The target was a viral protein containing an HNH nuclease domain. The binding site lay toward its C-terminal end, where a helix runs beside a pair of strands, and the binder was a 63-residue minibinder with two helices.

Target sequence: MDIREYLEVSDNSPSGLIWKKAIGNKHPGDVAMGALSKNGYYHGSFNKRHYYARRVVYFLTHGVWVSEVDHKDRDRGNNKPGNLRSATRSENSRNRGGVAGVSFKANRWVARINLNGVEHYLGRFKDRADAESAYRSALAAIEQGQFGR

Starting binder: DSEAEKEYYNKILSALFTKNARTTQRYSEARKKFSEDDPEVVFLRRSMQKLDRQIQEVVQKLQ

A model of the two together, with the target as the first chain:
């Protein structure tokens, strides 16, 4: 069951998402993923899997899943596509064209990844390529785990 | 308790990430000397696949 077939981005939805195809007791136009977490993030379920709405909005807008999505204006309820950025955004502009979470420190390449505000240490490596591989592997596994929910 | 459960799974996840990254490094080092068919390389690749599945499962628990 493909999430792109059932959900779409909508500025009129509090979560940024609506159903575009009926499933279960949901009808086209209904707010999708409209529950608020304890921390003020919109979330919900699709196909027996649980998602934060901001990650689904990001995926529907950009065609890729990312592990962390931030709000530019710091309003956790504002999931408009233009207000969302990847937590790996620094990968686009600074280090070397696309891998955030890798930095050079104390003569080693250090890899870290954030998930839901928790930073996870991946390791430190002599070779930059190994640190990048660790980061990409962790990101892919996170995305698979999040997509499968 | 929800906070305790999140702390528990985040601790597991950190350990899995560290182990997978170390296993990946060992795989990279072995591949410099040996082919994909080498028993050590096969073992490391299978270990990485297992760790990857475990990470996915823990991430699902944290959602």
């Amino acid at each position: 069951m493909d999430i792109r077939e059932y959900l779409e981005v909508s500025d009129n939805s509090p979560s940024g998402l609506i159903w575009k195809k009926a499933i279960g007791n949901k009808h086209p136009g209904d707010v999708a993923m409209g529950a608020l977490s304890k921390n003020g993030y919109y979330h919900g379920s699709f196909n027996k899997r649980h998602y934060y709405a901001r990650r689904v909005v990001y995926f529907l807008t950009h065609g890729v899943w990312v592990s962390e999505v931030d709000h530019k204006d710091r309003d956790r309820g504002n999931n408009k596509p233009g207000n969302l950025r990847s937590a790996t955004r620094s990968e686009n502009s600074r280090n070397r064209g696309g891998v955030a979470g890798v930095s050079f420190k104390a003569n080693r390449w250090v890899a870290r990844i954030n998930l839901n505000g928790v930073e996870h240490y991946l390791g430190r490596f002599k070779d930059r390529a190994d640190a990048e591989s660790a980061y990409r592997s962790a990101l892919a596994a996170i995305e698979q785990g999040q997509f499968g929910r | 308790d929800s906070e305790a459960e999140k702390e528990y799974y985040n601790k597991i996840l950190s350990a899995l990430f560290t182990k997978n990254a170390r296993t990946t490094q060992r795989y990279s080092e072995a591949r410099k000397k040996f082919s994909e068919d080498d028993p050590e390389v096969v073992f490391l690749r299978r270990s990485m696949q297992k760790l990857d599945r475990q990470i996915q499962e823990v991430v699902q628990k944290l959602q």

All structures were modeled, so every effect on binding is a prediction rather than a measurement.

Initially, binder helix 1 placed N10, L13 and S14 against target H120, F17 among the hydrophobic residues beside it, and A21 and Q25 against target L122 and F125. Helix 2 lay along target A141 to Q146. Each round tested swaps on the incumbent, the best design up to that point.

In round 1, once Q56E was in the sequence, predicted affinity was far lower. Binder Q56, on helix 2, had rested against target A141, Q144 and G145, and the variant could not be placed reliably. Glutamate has nearly the same shape as glutamine, so the likely cost was putting a charge against an uncharged surface.

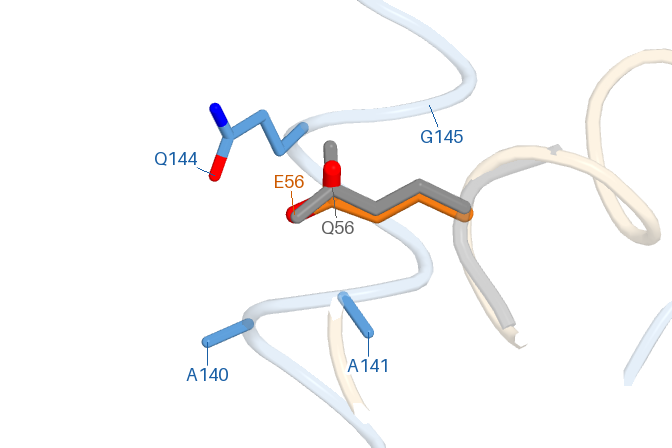
Q56E with target A140, A141, Q144 and G145, the old side chain in gray, the new one in orange and target residues in blue. In every panel, a dashed line is a polar contact in that particular model; the discussion ignores those that don't recur across predictions.

In round 2, with A21G/Q60R/Q63N, predicted affinity held, and the incumbent stayed. The binder repositioned, and glycine at 21 only grazed target L122, which alanine had packed against. Binder R60 reached target R149 in place of G145, while N63 traded contact with target Q146 for a hydrogen bond to the G145 backbone. Small gains and losses may have canceled.

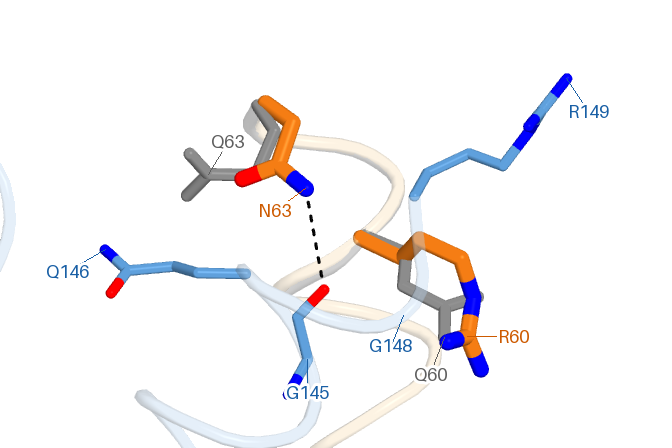
Q63N and Q60R with target G145, Q146, G148 and R149, the old binder overlaid on the new pose.

In round 3, after A21P, the binder was predicted to bind far more loosely. The contact between binder A21 and target L122 gave way to an uncertain placement. Proline lacks the backbone NH that a helix needs for hydrogen bonding, and it probably distorted helix 1 in the middle of its binding face.

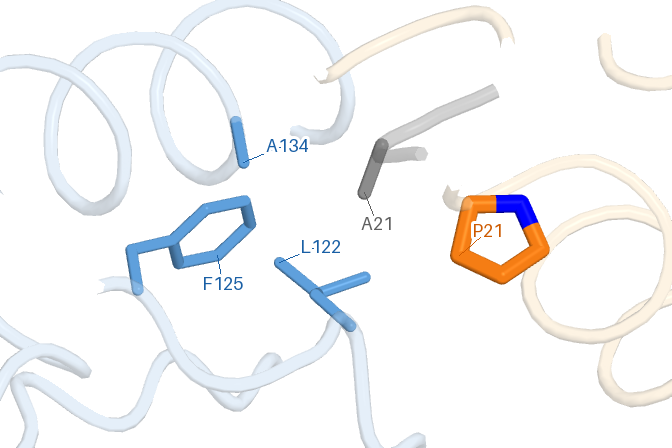
A21P overlaid on the earlier pose, with target L122, F125 and A134.

In round 4, the L13H/F17Y/L62Q variant's predicted engagement with the target faded sharply, and no dependable complex emerged. Binder L13 had lain against target H120, F17 against I113, H120, L122, A138 and I142, and L62 at the fringe near L115 and N116. Each swap made a nonpolar side chain more polar. Burying the tyrosine hydroxyl may have been costly, but its share could not be separated.

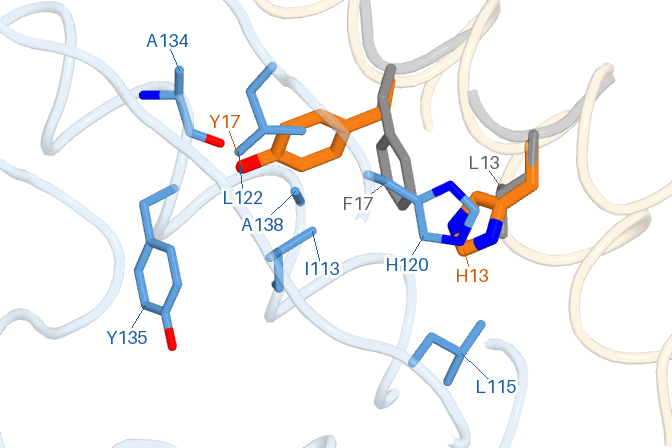
F17Y and L13H overlaid on the earlier pose, with target residues including I113, H120, L122 and A138.

In round 5, the A21V/Q56E/Q60Y variant's computed hold on the target was far weaker. Its placement was unresolved, leaving no counterpart to the contacts of binder A21 with target L122 or of Q56 and Q60 with G145. Because Q56E had caused a large drop alone, the result said little about the valine or tyrosine.

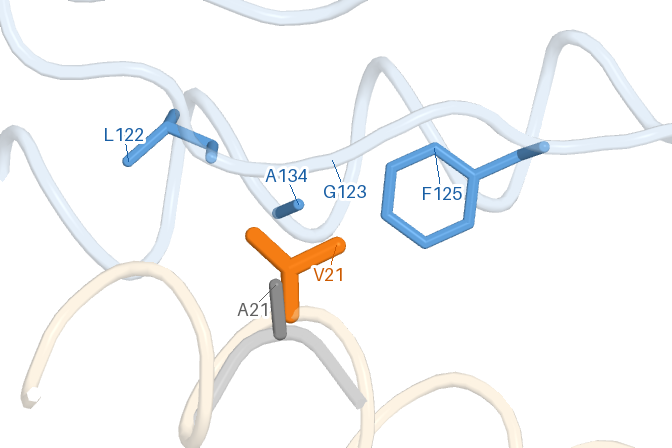
A21V overlaid on the earlier pose, with target L122, G123, F125 and A134.

In round 6, once T24S was introduced, predicted affinity was essentially unchanged, and the swap was not kept. Binder T24, on helix 1, had only brushed target S133, and serine made no lasting contact. The binder moved, letting its Q60 hydrogen-bond to the backbone of target G148. The threonine methyl apparently contributed little in this arrangement.

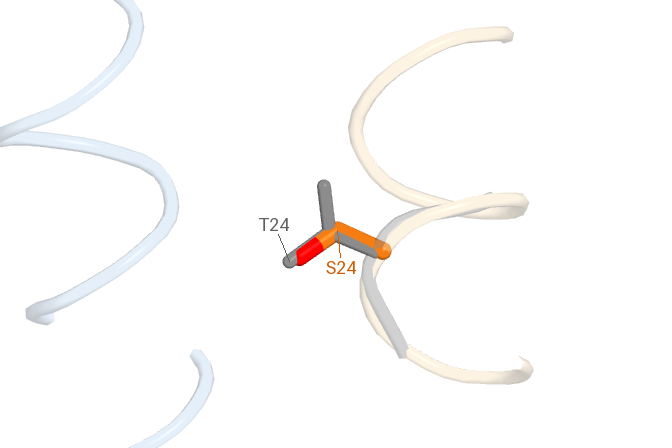
T24S, with the old binder overlaid on the new pose and no target residue near enough to be drawn.

In round 7, with Q60M, predicted affinity again held, leaving the incumbent in place. Methionine kept the contact with target G145 and added G148 as the binder shifted. Glycines offer little surface to a hydrophobic side chain, which may explain the indifference of this position near the end of helix 2.

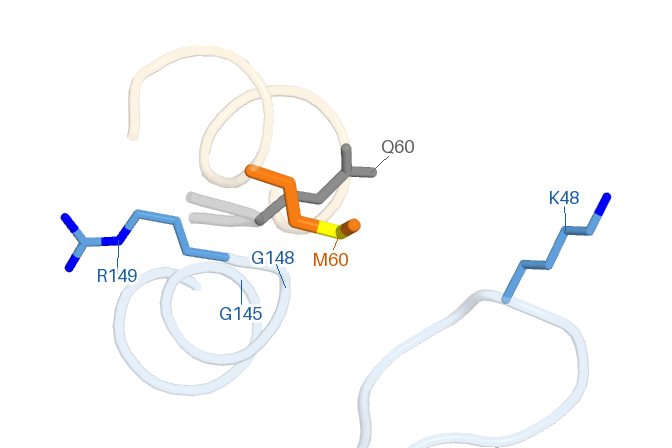
Q60M with target K48, G145, G148 and R149.

In round 8, after Q25D, the binder was expected to bind more loosely. Binder Q25 had leaned on target F125, whereas the variant had no well-defined position. Aspartate is shorter, less suited to a helix and negatively charged, so it plausibly gave up that packing and was repelled by nearby target D130.

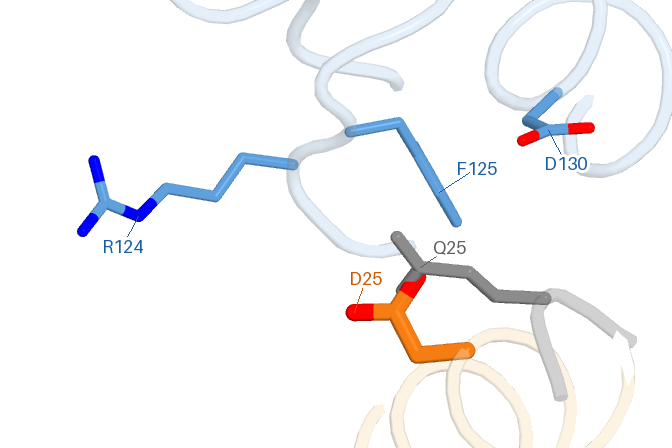
Q25D with target R124, F125 and D130.

In round 9, the F17L variant's predicted engagement intensified greatly, and it became the incumbent. Leucine no longer reached target I113 but retained H120, L122, A138 and I142. The binder resettled so that its N20 and T24 hydrogen-bonded to target S137, with T24 also packing there. Binder S14 lost its hydrogen bond to target H120, and Q56 left A141. The smaller side chain probably fitted the hydrophobic patch better, letting helix 1 settle against the target helix.

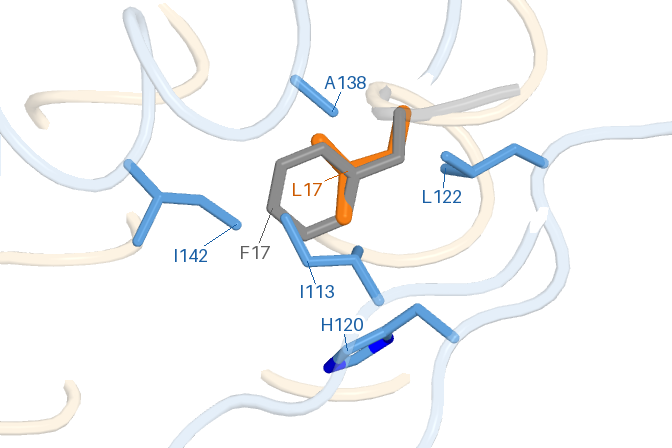
F17L with target I113, H120, L122, A138 and I142, the old binder overlaid on the new pose.

In round 10, the Q25I/R45H/L62Y variant's modeled hold was weaker. Binder I25 kept target F125 and added D130, H45 gained a hydrogen bond to target R4, and Y62 lost the faint contact leucine had made with target L115 and N116. The binder also moved, separating its L17 from target L122. That loss of central packing may have outweighed the additions, though no single swap could be blamed.

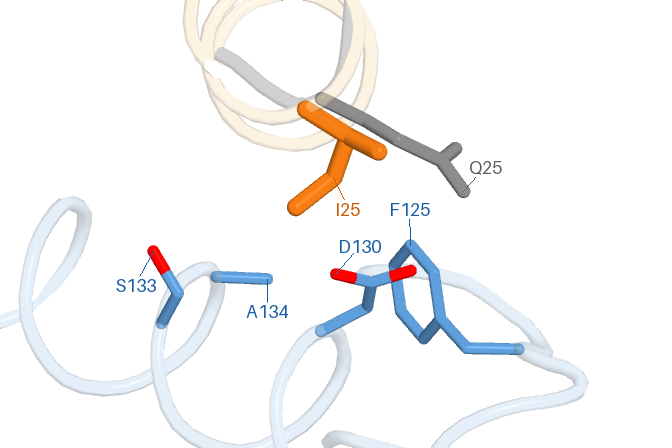
Q25I with target F125, D130, S133 and A134, the old binder overlaid on the new pose.

In round 11, once D52N/R53I/E57D was in helix 2, predicted affinity was about the same, and the incumbent remained. Binder N52 sat more closely against target A141 than aspartate had. Positions 53 and 57 both lost touch with target R49, at the cost of the E57 salt bridge. Binder S14 regained its bond to target H120, while T24 left S137. These exchanges appeared to balance.

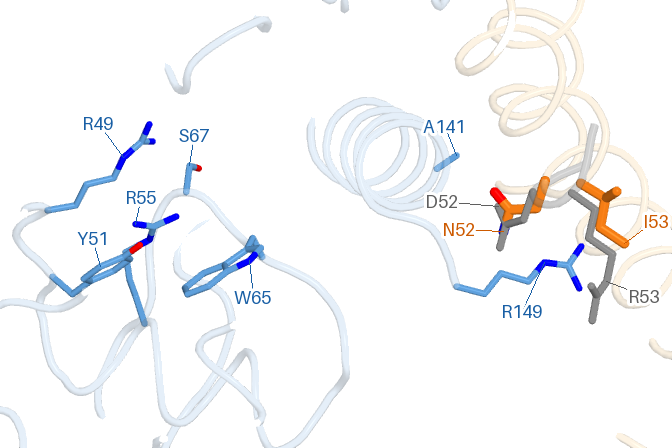
D52N and R53I with target residues including R49, Y51, R55 and A141.

In round 12, as a result of L13E/Q49N/R53E, predicted affinity decreased steeply, and the complex could not be modeled with confidence. Binder Q49 had made no persistent contact and R53 only a marginal one with target R49, whereas L13 had covered target H120. Charging that hydrophobic position was a plausible cause. Both variants that made position 13 polar fared badly, although neither isolated it.

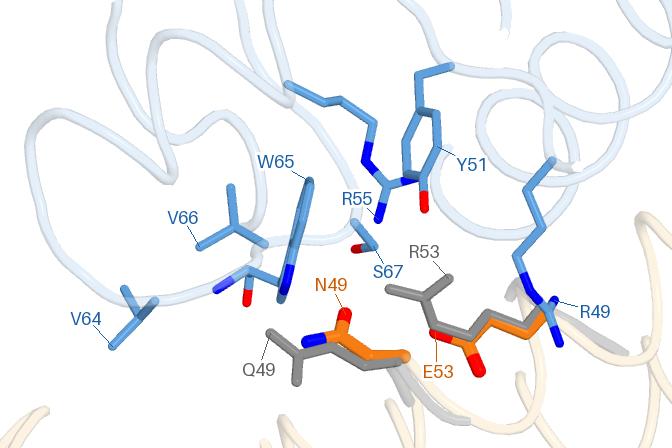
Q49N and R53E overlaid on the earlier pose, with target residues including R49, Y51, R55 and W65.

In round 13, after S14N/Q25E/E57S, the binder was predicted to bind much more loosely and found no reliable placement. Binder S14 had lightly contacted target H120, Q25 had lain on F125, and E57 had paired with target R49. That salt bridge had been lost in round 11 without net harm. Suspicion therefore fell on acid near target D130, as with Q25D, or on added bulk at 14.

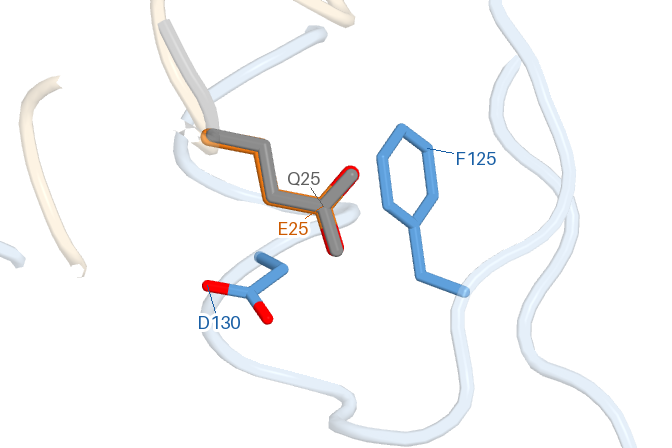
Q25E overlaid on the earlier pose, with target F125 and D130.

In round 14, the E29R/D52T/Q56A variant's predicted engagement intensified, and it replaced the incumbent. Binder E29 had sat near the like-charged target D130, and arginine removed that conflict while making only light contact. Binder T52 packed against target V64 and A141 and hydrogen-bonded to the backbone of target H62, where aspartate had merely skimmed A141. A56 kept target Q144 but not G145, and the repositioned binder lost T24 packing against S137. Removing two acids probably helped, though the credit belonged to the set.

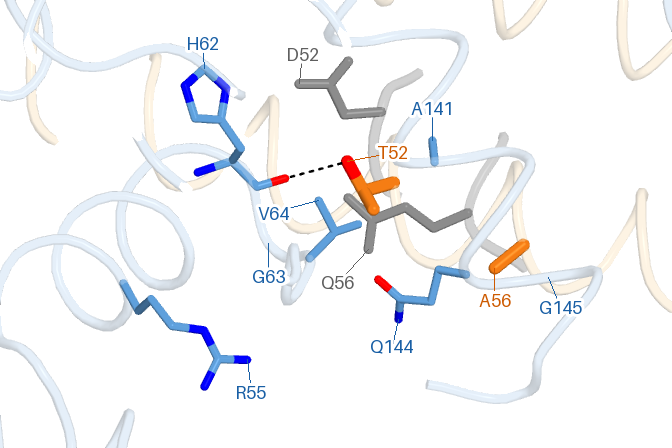
Q56A and D52T with target residues including H62, V64, A141 and Q144.

In round 15, the S14L/E36D/I55R variant's predicted hold was far weaker, with no trustworthy bound arrangement. Binder S14 had skirted target H120 and Y121, loop residue E36 had contacted target V9, D11 and P81, and I55 had rested on A141. Leucine may have crowded the strand, or arginine may have been too large and charged for the alanine surface.

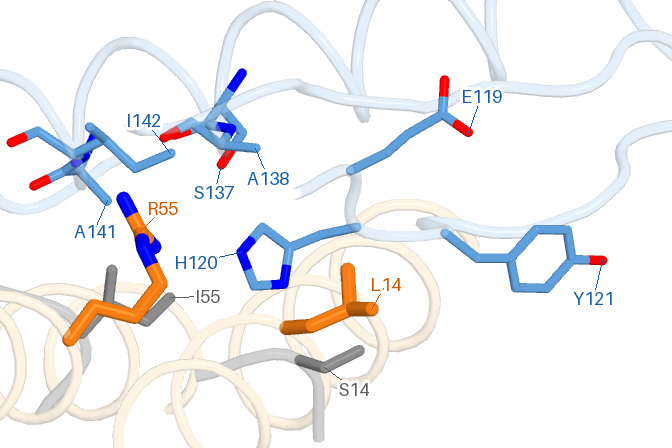
I55R and S14L overlaid on the earlier pose, with target residues including H120, Y121, A138 and A141.

In round 16, once T18R/N20L/F34L was in the sequence, predicted affinity was higher, and the variant became the incumbent. Binder T18 had hydrogen-bonded to the backbone of target Y121, whereas R18 lay against Y121 and L122. L20 likewise replaced a hydrogen bond to target S137 with packing, and loop position 34 had no stable contact before or after. Broader packing and the stronger helix preference of arginine and leucine may have contributed, but no swap was tested alone.

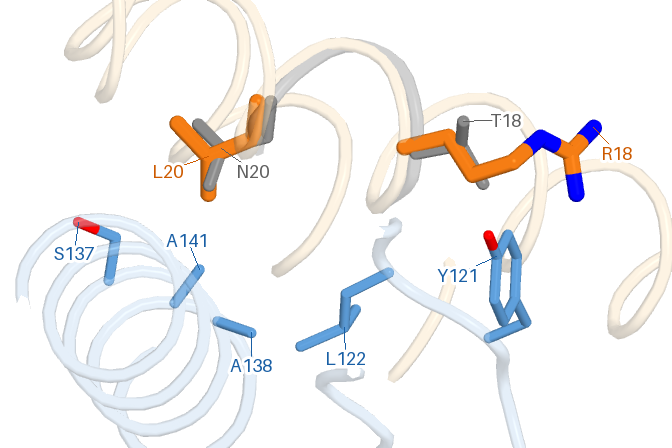
T18R and N20L with target Y121, L122, S137, A138 and A141.

This design was the best overall. It carried F17L/T18R/N20L/E29R/F34L/D52T/Q56A and was predicted to bind far better than the start, through a confidently modeled interface in which binder R29 formed salt bridges with target D127 and D130.

Final binder: DSEAEKEYYNKILSALLRKLARTTQRYSRARKKLSEDDPEVVFLRRSMQKLTRQIAEVVQKLQ

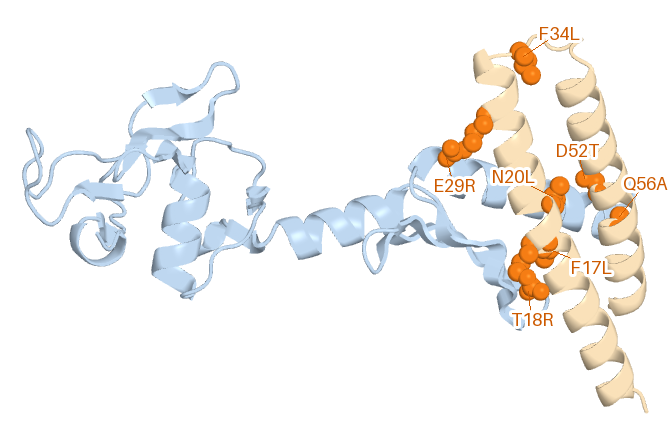
The whole final complex, with the target in pale blue, the binder in pale orange and side chains that differ from the start as orange spheres.

The predictions favored a binder centered on the patch formed by target H120, L122, A138 and I142, with leucine rather than phenylalanine at binder position 17 as the only gain traced to a single swap. Around it, the favored helix 1 offered L13 and a small S14 to target H120, a long side chain at 18 to Y121 and L122, alanine at 21 to L122, and L20 and T24 to S137. Near target F125, D127 and D130, neutral glutamine at 25 and a positive charge at 29 were preferred. Helix 2 covered target A141 to Q146 with uncharged T52, I55, A56 and V59, while position 60 tolerated variation. The clearest things to avoid were acids at binder positions 25 and 56 and proline at 21. Combined swaps also argued, less firmly, against polar groups at 13 and 17, added bulk at 14 and arginine at 55.